The site on this glyoxylase I family protein from Bacillota poses a mixed chemical problem. Its strands expose aromatic side chains, while charged and polar groups lie among them and in the adjoining loops. A binder has to cover the rings without stranding those groups away from water. The binder here is a nanobody of 116 residues. All structures and binding effects described are computed predictions, not measurements.

Target sequence: MMNPIPKEPSLHHVGMTSYHFDETVKFYQEGLGFTIKHIWGRDQRVYMMDMGDGSCIEVFEGGGEDVPASGRWLHVALRTDDIHASYNRALDAGGKPKLAPTFADILEAQPKPVYMYFAYVVGFDGEEIEFIQEVEGPEA

Starting nanobody: EVQLVESGGGLVQAGGSLGLSCSASGLSSFIFSMGWYRQAPGKQREFVARIIFIGVTKYADTVKGRFTISRDNAKNTVYLQMNSLKPEDTAVYYCSSDRGLSDDYWGQGTLVTVSS

Structure prediction before any mutation:
């Protein structure tokens, strides 16, 4: 039995900063059962952690130690199969542009390189929404 | 490939301030993070500060509260504002960028001397 893949944008991840990075990752793994999907960075790490259903929490090492808890969450990212369509639809509906669709190749990510397009819009309350379209890599 | 050009080093008295900048060029590469490291004579190179494209920063404990890293994505330039400088901050400061866990790119270094 095949489940259809949603055609509308769906949750990809929630981004956050983590000052107590090692403790936070350990708690997410041991206490919440999250697993590590991707890592990159050496002296400032970024872990993409699968929350059990393919949706993720993206943990950025850093930020301030005294940041209020409500300020730890950075953005919500929506998976899309057509980032230009998603971005333009959001702008047509009144979203403010922050970053137009941009290609990123994180060649040293583990376990393998990460290739994606991403974009940011800002909602009516200042909230940041990311669109992300994962790709397999350049054809050449 | 990424090429890093640093500027802003010099001599400054203790308690003073100094701003460093580092411009990156490399038309085929996305620059996810950039940062600063330093090496004093006879010591190992140490982490100072780093900033991710979306603005998340990390600082070494020895500079927290005195140094501020920032980034201009349109110019692919990273800045380090150093305030309340101490003689212990004397070092060659290196700019770096990365594409993950290896293949870091490094600048030539710029000397900062803090006199007492």
């Amino acid at each position: 039995m095949m489940n259809p893949i949603p055609k509308e944008p769906s949750l990809h991840h929630v981004g956050m900063t983590s000052y107590h990075f090692d403790e936070t990752v350990k708690f997410y793994q041991e206490g919440l059962g999250f697993t590590i999907k991707h890592i990159w960075g050496r002296d400032q790490r970024v872990y993409m952690m699968d929350m059990g259903d393919g949706s993720c929490i993206e943990v950025f090492e850093g930020g301030g130690e005294d940041v209020p808890a409500s300020g730890r969450w950075l953005h919500v990212a929506l998976r899309t199969d057509d980032i230009h369509a998603s971005y333009n639809r959001a702008l047509d509906a009144g979203g403010k542009p922050k970053l137009a669709p941009t290609f990123a190749d994180i060649l040293e990510a583990q376990p393998k390189p990460v290739y994606m397009y991403f974009a940011y819009v800002v909602g009516f309350d200042g909230e940041e929404i990311e669109f992300i379209q994962e790709v397999e890599g350049p054809e050449a | 490939e990424v090429q890093l050009v640093e500027s802003g080093g010099g001599l400054v008295q203790a308690g003073g301030s100094l701003g460093l900048s580092c411009s990156a060029s490399g038309l085929s590469s996305f620059i996810f993070s950039m940062g600063w490291y330093r090496q004093a004579p006879g010591k190992q190179r140490e982490f100072v500060a780093r900033i991710i494209f979306i603005g998340v920063t990390k600082y070494a404990d020895t500079v927290k509260g005195r140094f501020t890293i920032s980034r201009d994505n349109a110019k692919n330039t990273v800045y380090l504002q150093m305030n309340s400088l101490k003689p212990e901050d004397t070092a060659v400061y290196y700019c770096s960028s990365d594409r993950g866990l290896s293949d870091d790119y490094w600048g030539q270094g710029t000397l900062v001397t803090v006199s007492s």

Numbering runs sequentially along each chain, without an antibody scheme. At the outset, the binder's CDR1 lies against target Trp40, Ile106 and Phe118, and its CDR2 covers target Phe60 and its surroundings. CDR3 reaches target Trp40 and Arg42, while framework residues meet target Asp43 and Tyr19. Each candidate makes replacements in the reference, the leading design at that point, and is compared with it. The starting nanobody is the first reference.

## Candidate 1

S28T with F30L, both in CDR1, is predicted to be tolerated, and the reference stays. Binder position 28 has no lasting contact as serine or threonine. Leu30 rests on target Phe118 as the phenylalanine does, suggesting that this contact does not require a second ring.

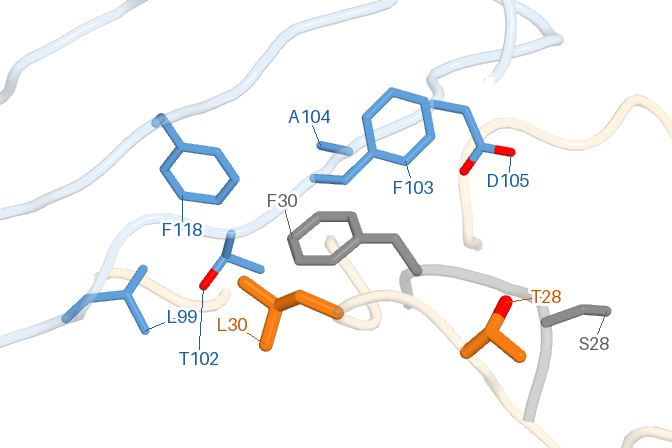
F30L and S28T near target Phe103 and Phe118, with old side chains gray, new ones orange and target residues blue. Here and below, any dashes link polar atoms that lie close in one sampled model; the text goes by what most predictions agree on, which may be fewer bonds.

## Candidate 2

With F30A, D98F and D103S, the modelled interaction gets weaker. Binder Ala30 still touches target Phe118 and adds a backbone hydrogen bond with target Phe103, while binder Ser29 engages target Phe103 and Asp105. In CDR3, Phe98 leans on target Arg42 and Ser103 grazes target Glu108. These gains do not explain the decline, though alanine may cover too little surface.

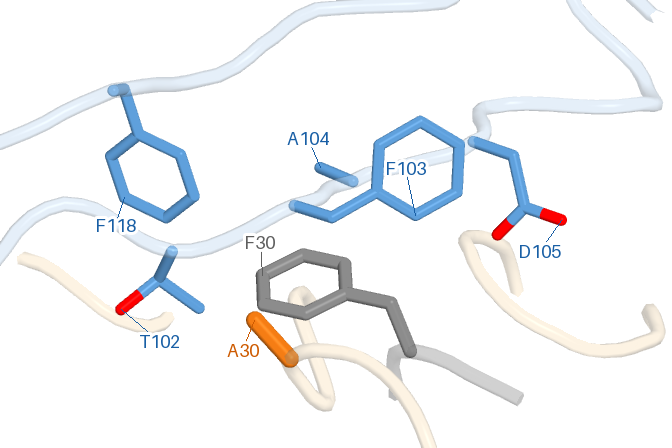
F30A beside target Phe103 and Phe118.

## Candidate 3

I52Y with R99M is predicted to be severely damaging. No reliable complex emerges, so the new contacts are unknown. In the reference, CDR2 Ile52 sits against target Gln44 and Phe60, whereas CDR3 Arg99 has no stable partner. Crowding by the larger tyrosine is a plausible cause.

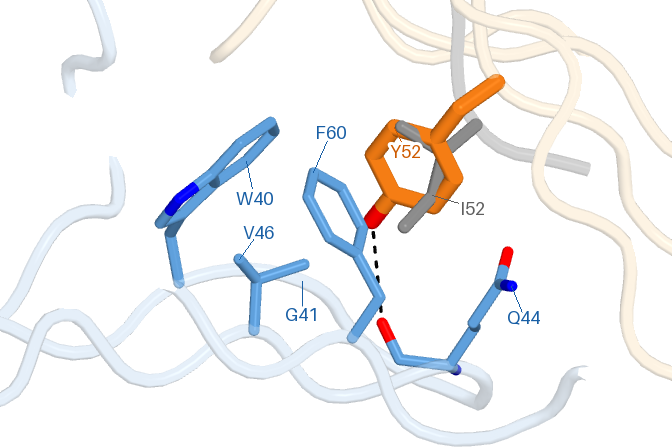
I52Y with target Trp40, Gln44 and Phe60.

## Candidate 4

F53P and I54T together are predicted to be very harmful, and the binder cannot be placed with confidence. In the reference, these CDR2 neighbours cover target Phe118, Phe60 and Tyr120. Proline removes a ring and constrains the backbone, while threonine introduces a hydroxyl among aromatics. Either could contribute.

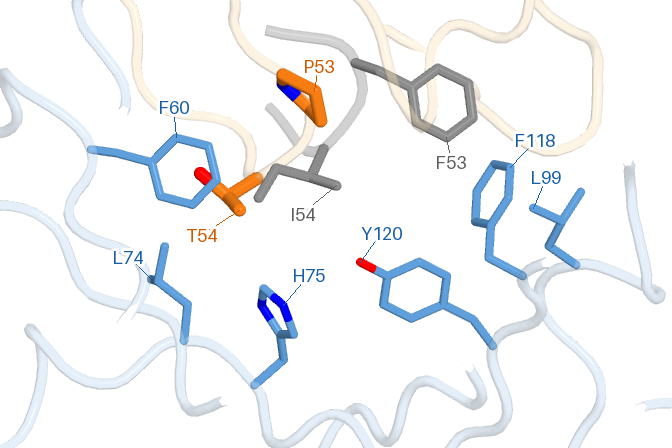
F53P and I54T near target Phe60, Phe118 and Tyr120.

## Candidate 5

The combination of I54R, L101M and D104S is predicted to be harmless, with no clear gain. Binder Arg54 keeps the isoleucine's contacts with target Phe60 and Tyr120, forms salt bridges with target Glu58 and Glu130, and hydrogen-bonds to target His75 and Tyr120. Those partners may offset the cost of burying a charge. In CDR3, Met101 stays on target Trp40, while Ser104 gives up the salt bridge to target Arg42.

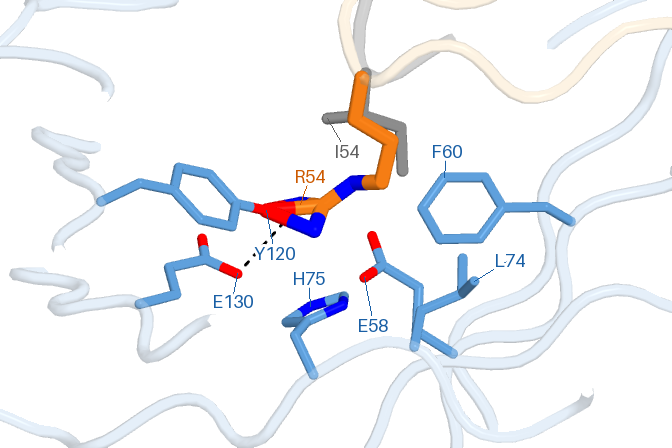
I54R among target Glu58, Phe60, His75, Tyr120 and Glu130.

## Candidate 6

I54D with L101E makes the modelled interaction weaker. Binder Asp54 touches target Phe60 and hydrogen-bonds to target Tyr120, but sits near the like charge of target Glu58. Binder Glu101 loses the leucine's contact with target Trp40 and Gly41, and binder Asp98 now approaches target Glu108. Repulsion and lost nonpolar contact are both likely costs.

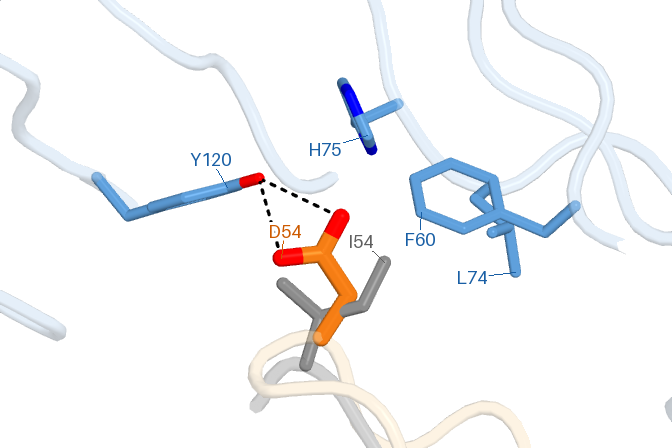
I54D near target Phe60, His75 and Tyr120.

## Candidate 7

F30R, D103Y and D104G are predicted to be tolerated as a set, without displacing the reference. Binder Arg30 leaves target Phe118 for Phe103 and forms salt bridges with target Asp105 and Glu139. Binder Tyr103 lies against target Arg42 and hydrogen-bonds to target Asp43, while Gly104 forfeits the aspartate's salt bridge. Gains and losses appear to balance.

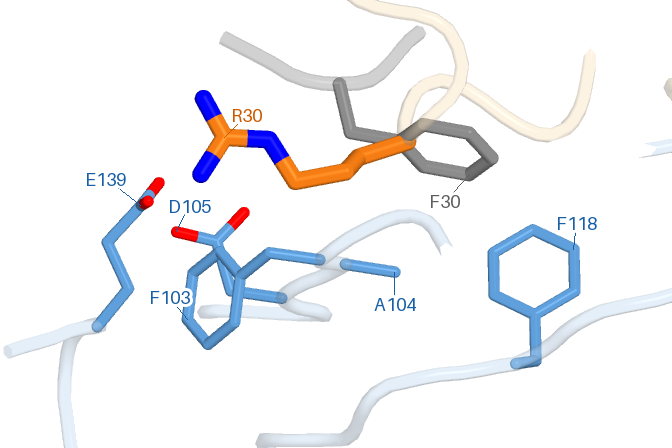
F30R with target Phe103, Asp105, Phe118 and Glu139.

## Candidate 8

The modelled interaction is essentially unchanged by S28D, F30I and D104E. Binder Asp28 finds no partner, Ile30 meets target Thr102 as well as Phe118, and Glu104 preserves the salt bridge to target Arg42. The contacting positions keep their chemical character, which probably explains the neutral result.

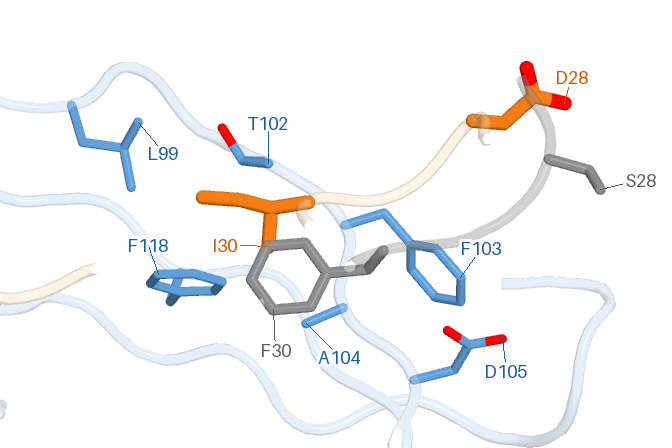
F30I and S28D near target Thr102 and Phe118.

## Candidate 9

I54M with G100Y is predicted to be harmless but no improvement. Binder Met54 covers target Phe60 and Tyr120 as isoleucine does. Where CDR3 Gly100 only brushes target Glu108, tyrosine meets target Ala104 and hydrogen-bonds to the backbone of target Phe103. CDR2 contacts shift, however: binder Arg50 and Ile52 leave target Gln44, and binder Phe53 trades target Phe118 for Lys98. This looks like an even exchange.

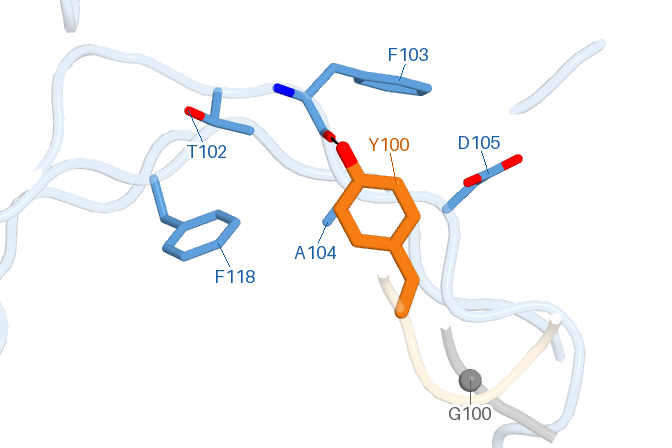
G100Y near target Phe103 and Ala104, with the old binder superimposed on the new pose.

## Candidate 10

F32L, I51H and I54V together are predicted to be advantageous, and this candidate becomes the reference. CDR1 Leu32 retains target Trp40 and Ile106 and adds Ala104 and Phe118. Binder Val54 keeps target Phe60 but releases Tyr120, and His51, like the isoleucine, scarcely reaches target Gln44.

Binder Ser29 now touches target Phe103 and hydrogen-bonds to target Asp105, and binder Phe30 makes a backbone hydrogen bond with target Phe103. Smaller side chains at 32 and 54 may let the loops settle better, although no single replacement can be credited.

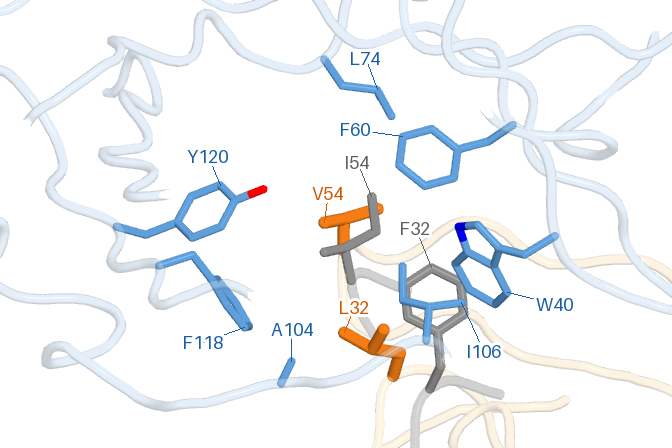
F32L and I54V with target Trp40, Phe60, Ile106 and Phe118.

## Candidate 11

With S29N and R99K, the modelled interaction gets stronger, and both are carried into a new reference. Binder Asn29 keeps the hydrogen bond to target Asp105 and now lies against that residue instead of Phe103. Binder Arg99 only skims this region, but Lys99 forms a salt bridge with target Asp105 and a hydrogen bond to its backbone. Binder Ile52 also gains target Trp40.

An amide and an amine both suit a carboxylate. Together they may outweigh the costs: binder Phe30 loses its backbone bond, Leu32 leaves target Phe118, and Arg50 approaches the like charge of target Arg42.

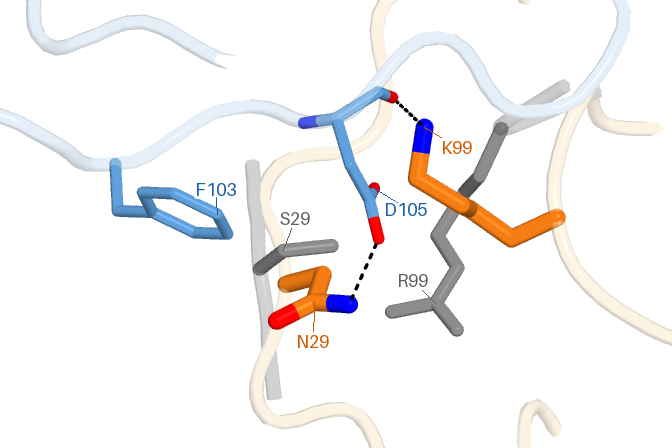
S29N and R99K beside target Phe103 and Asp105.

## Candidate 12

V56S with S96K is predicted to be strongly damaging and yields no trustworthy binding mode. In the reference, CDR2 Val56 nestles against target Thr17, Phe60 and Gly62, with a backbone hydrogen bond to target Gln44. Serine would fill that space poorly. Lys96 could also bring positive charge near target Arg42, which binder Ser96 grazes.

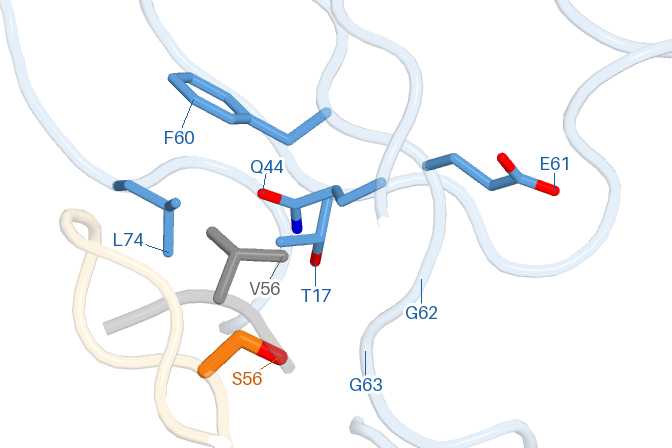
V56S near target Thr17, Gln44, Phe60 and Gly62.

## Candidate 13

The modelled interaction gets much weaker with I52F and V54P. Binder Phe52 keeps target Trp40 and Phe60 but exchanges Gln44 for Val46, and binder Pro54 moves from target Phe60 to Tyr120. CDR1 regains some earlier contacts, so the contacts alone do not account for so large a drop. A bulky ring and a constrained backbone may strain CDR2.

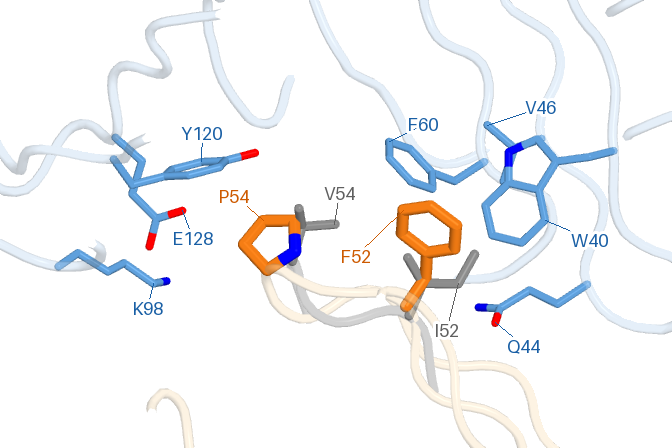
I52F and V54P with target Trp40, Val46, Phe60 and Tyr120.

## Candidate 14

I52T, F53Y and Y105R are predicted to be highly harmful, leaving the binder's placement uncertain. Thr52 would put a hydroxyl against target Trp40 and Phe60, and Tyr53 would add another where phenylalanine meets target Phe118 and Tyr120. Binder Tyr105 lightly touches target Arg42, so an arginine there might be repelled. These possible costs cannot be separated.

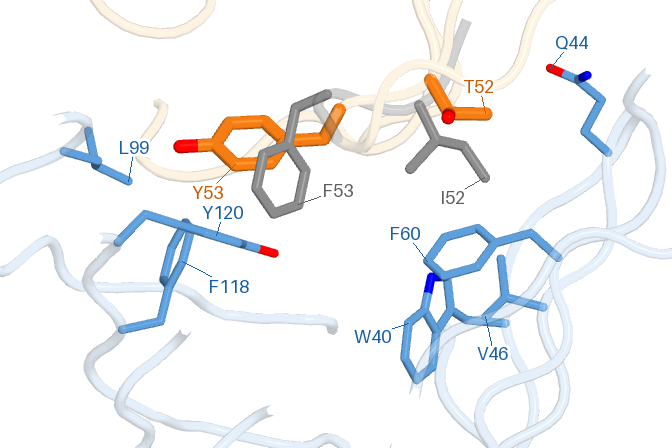
I52T and F53Y near target Trp40, Phe60, Phe118 and Tyr120.

## Candidate 15

L32F, I52F and V54P make the modelled interaction far weaker. Yet binder Phe32 adds target Ala104, Met116 and Phe118, and Phe52 adds target Val46. Binder Pro54 adds target His75 and Tyr120, plus a backbone hydrogen bond to target Lys98. Against this, binder Ser33 leaves target Trp40 and binder Asp98 nears target Glu108. Restoring Phe32 does not rescue the pair from candidate 13, and broader contact need not mean a better fit.

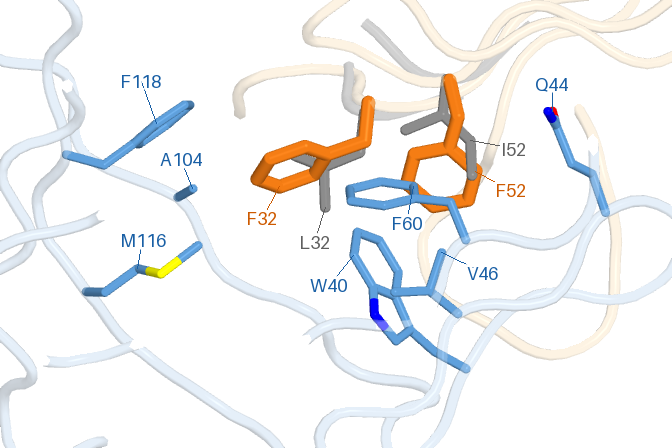
L32F and I52F with target Trp40, Val46, Phe60 and Phe118.

## Candidate 16

H51Y, F53L and S97R are predicted to be very damaging. Binder Tyr51 remains marginal to target Gln44, and Arg97 loses the serine's faint contact with target Arg42. Binder Leu53 keeps target Phe118 but swaps Tyr120 for Phe60. Elsewhere, binder Lys99 loses its salt bridge and hydrogen bond to target Asp105, suggesting that the disturbance spreads beyond the replaced positions.

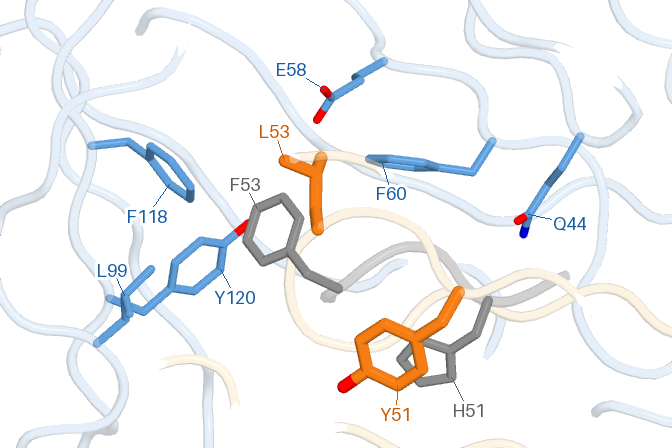
F53L and H51Y near target Gln44, Phe60, Phe118 and Tyr120.

## Candidate 17

With N29S, L32F and V56I, the modelled interaction gets drastically weaker, and no dependable complex is obtained. Binder Ser29 and Phe32 both occur in the starting design, which does dock, so suspicion falls on Ile56. Its extra carbon may crowd target Thr17, Phe60 and Gly62, though the replacement is never tested alone.

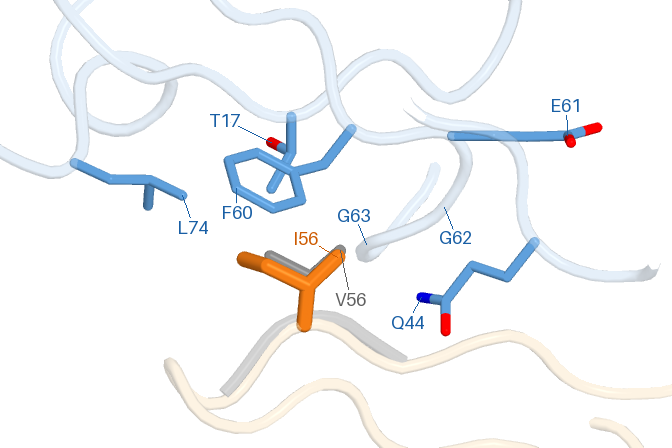
V56I beside target Thr17, Phe60 and Gly62.

## What the predictions favor

The overall best design is candidate 11, which carries S29N, F32L, I51H, I54V and R99K. It is predicted to bind far better than the starting nanobody, and its modelled interface is moderately confident.

Final nanobody: EVQLVESGGGLVQAGGSLGLSCSASGLSNFILSMGWYRQAPGKQREFVARHIFVGVTKYADTVKGRFTISRDNAKNTVYLQMNSLKPEDTAVYYCSSDKGLSDDYWGQGTLVTVSS

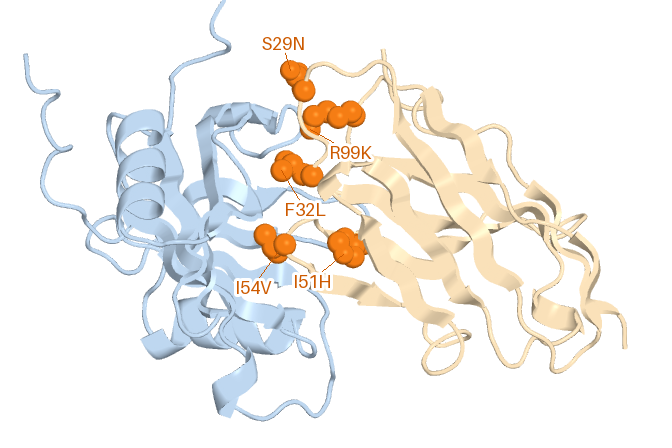
The final complex, with the target pale blue, the binder pale orange and side chains that differ from the start shown as orange spheres.

The predictions favor a closely fitted, nonpolar CDR2 on the target's aromatic strands: binder Ile52 against Trp40 and Phe60, Phe53 against Phe118 and Tyr120, and Val56 against Thr17, Phe60 and Gly62. Every candidate altering binder position 52, 53 or 56 is predicted to be much worse, though always with other replacements present.

Binder position 54 is more permissive. Valine appears in the best design, and isoleucine, methionine and an arginine with acidic partners are also accommodated. In CDR1, the favored combination has leucine at 32, and position 30 accepts a sizeable nonpolar side chain or arginine.

Around this core, the models favor matched polar groups. Binder Asn29 and Lys99 converge on target Asp105. Binder Tyr37 hydrogen-bonds to target Asp43, Thr57 to the backbone of target Gly63, and Lys64 to target Tyr19, while binder Lys58 pairs with target Glu61. These last positions are never varied, so their importance is untested. The salt bridge from binder position 104 appears dispensable.

On these predictions, a binder should avoid aromatic rings or a hydroxyl at 52, proline at 53 or 54, a change of size at 56, and an acidic side chain facing target Glu58.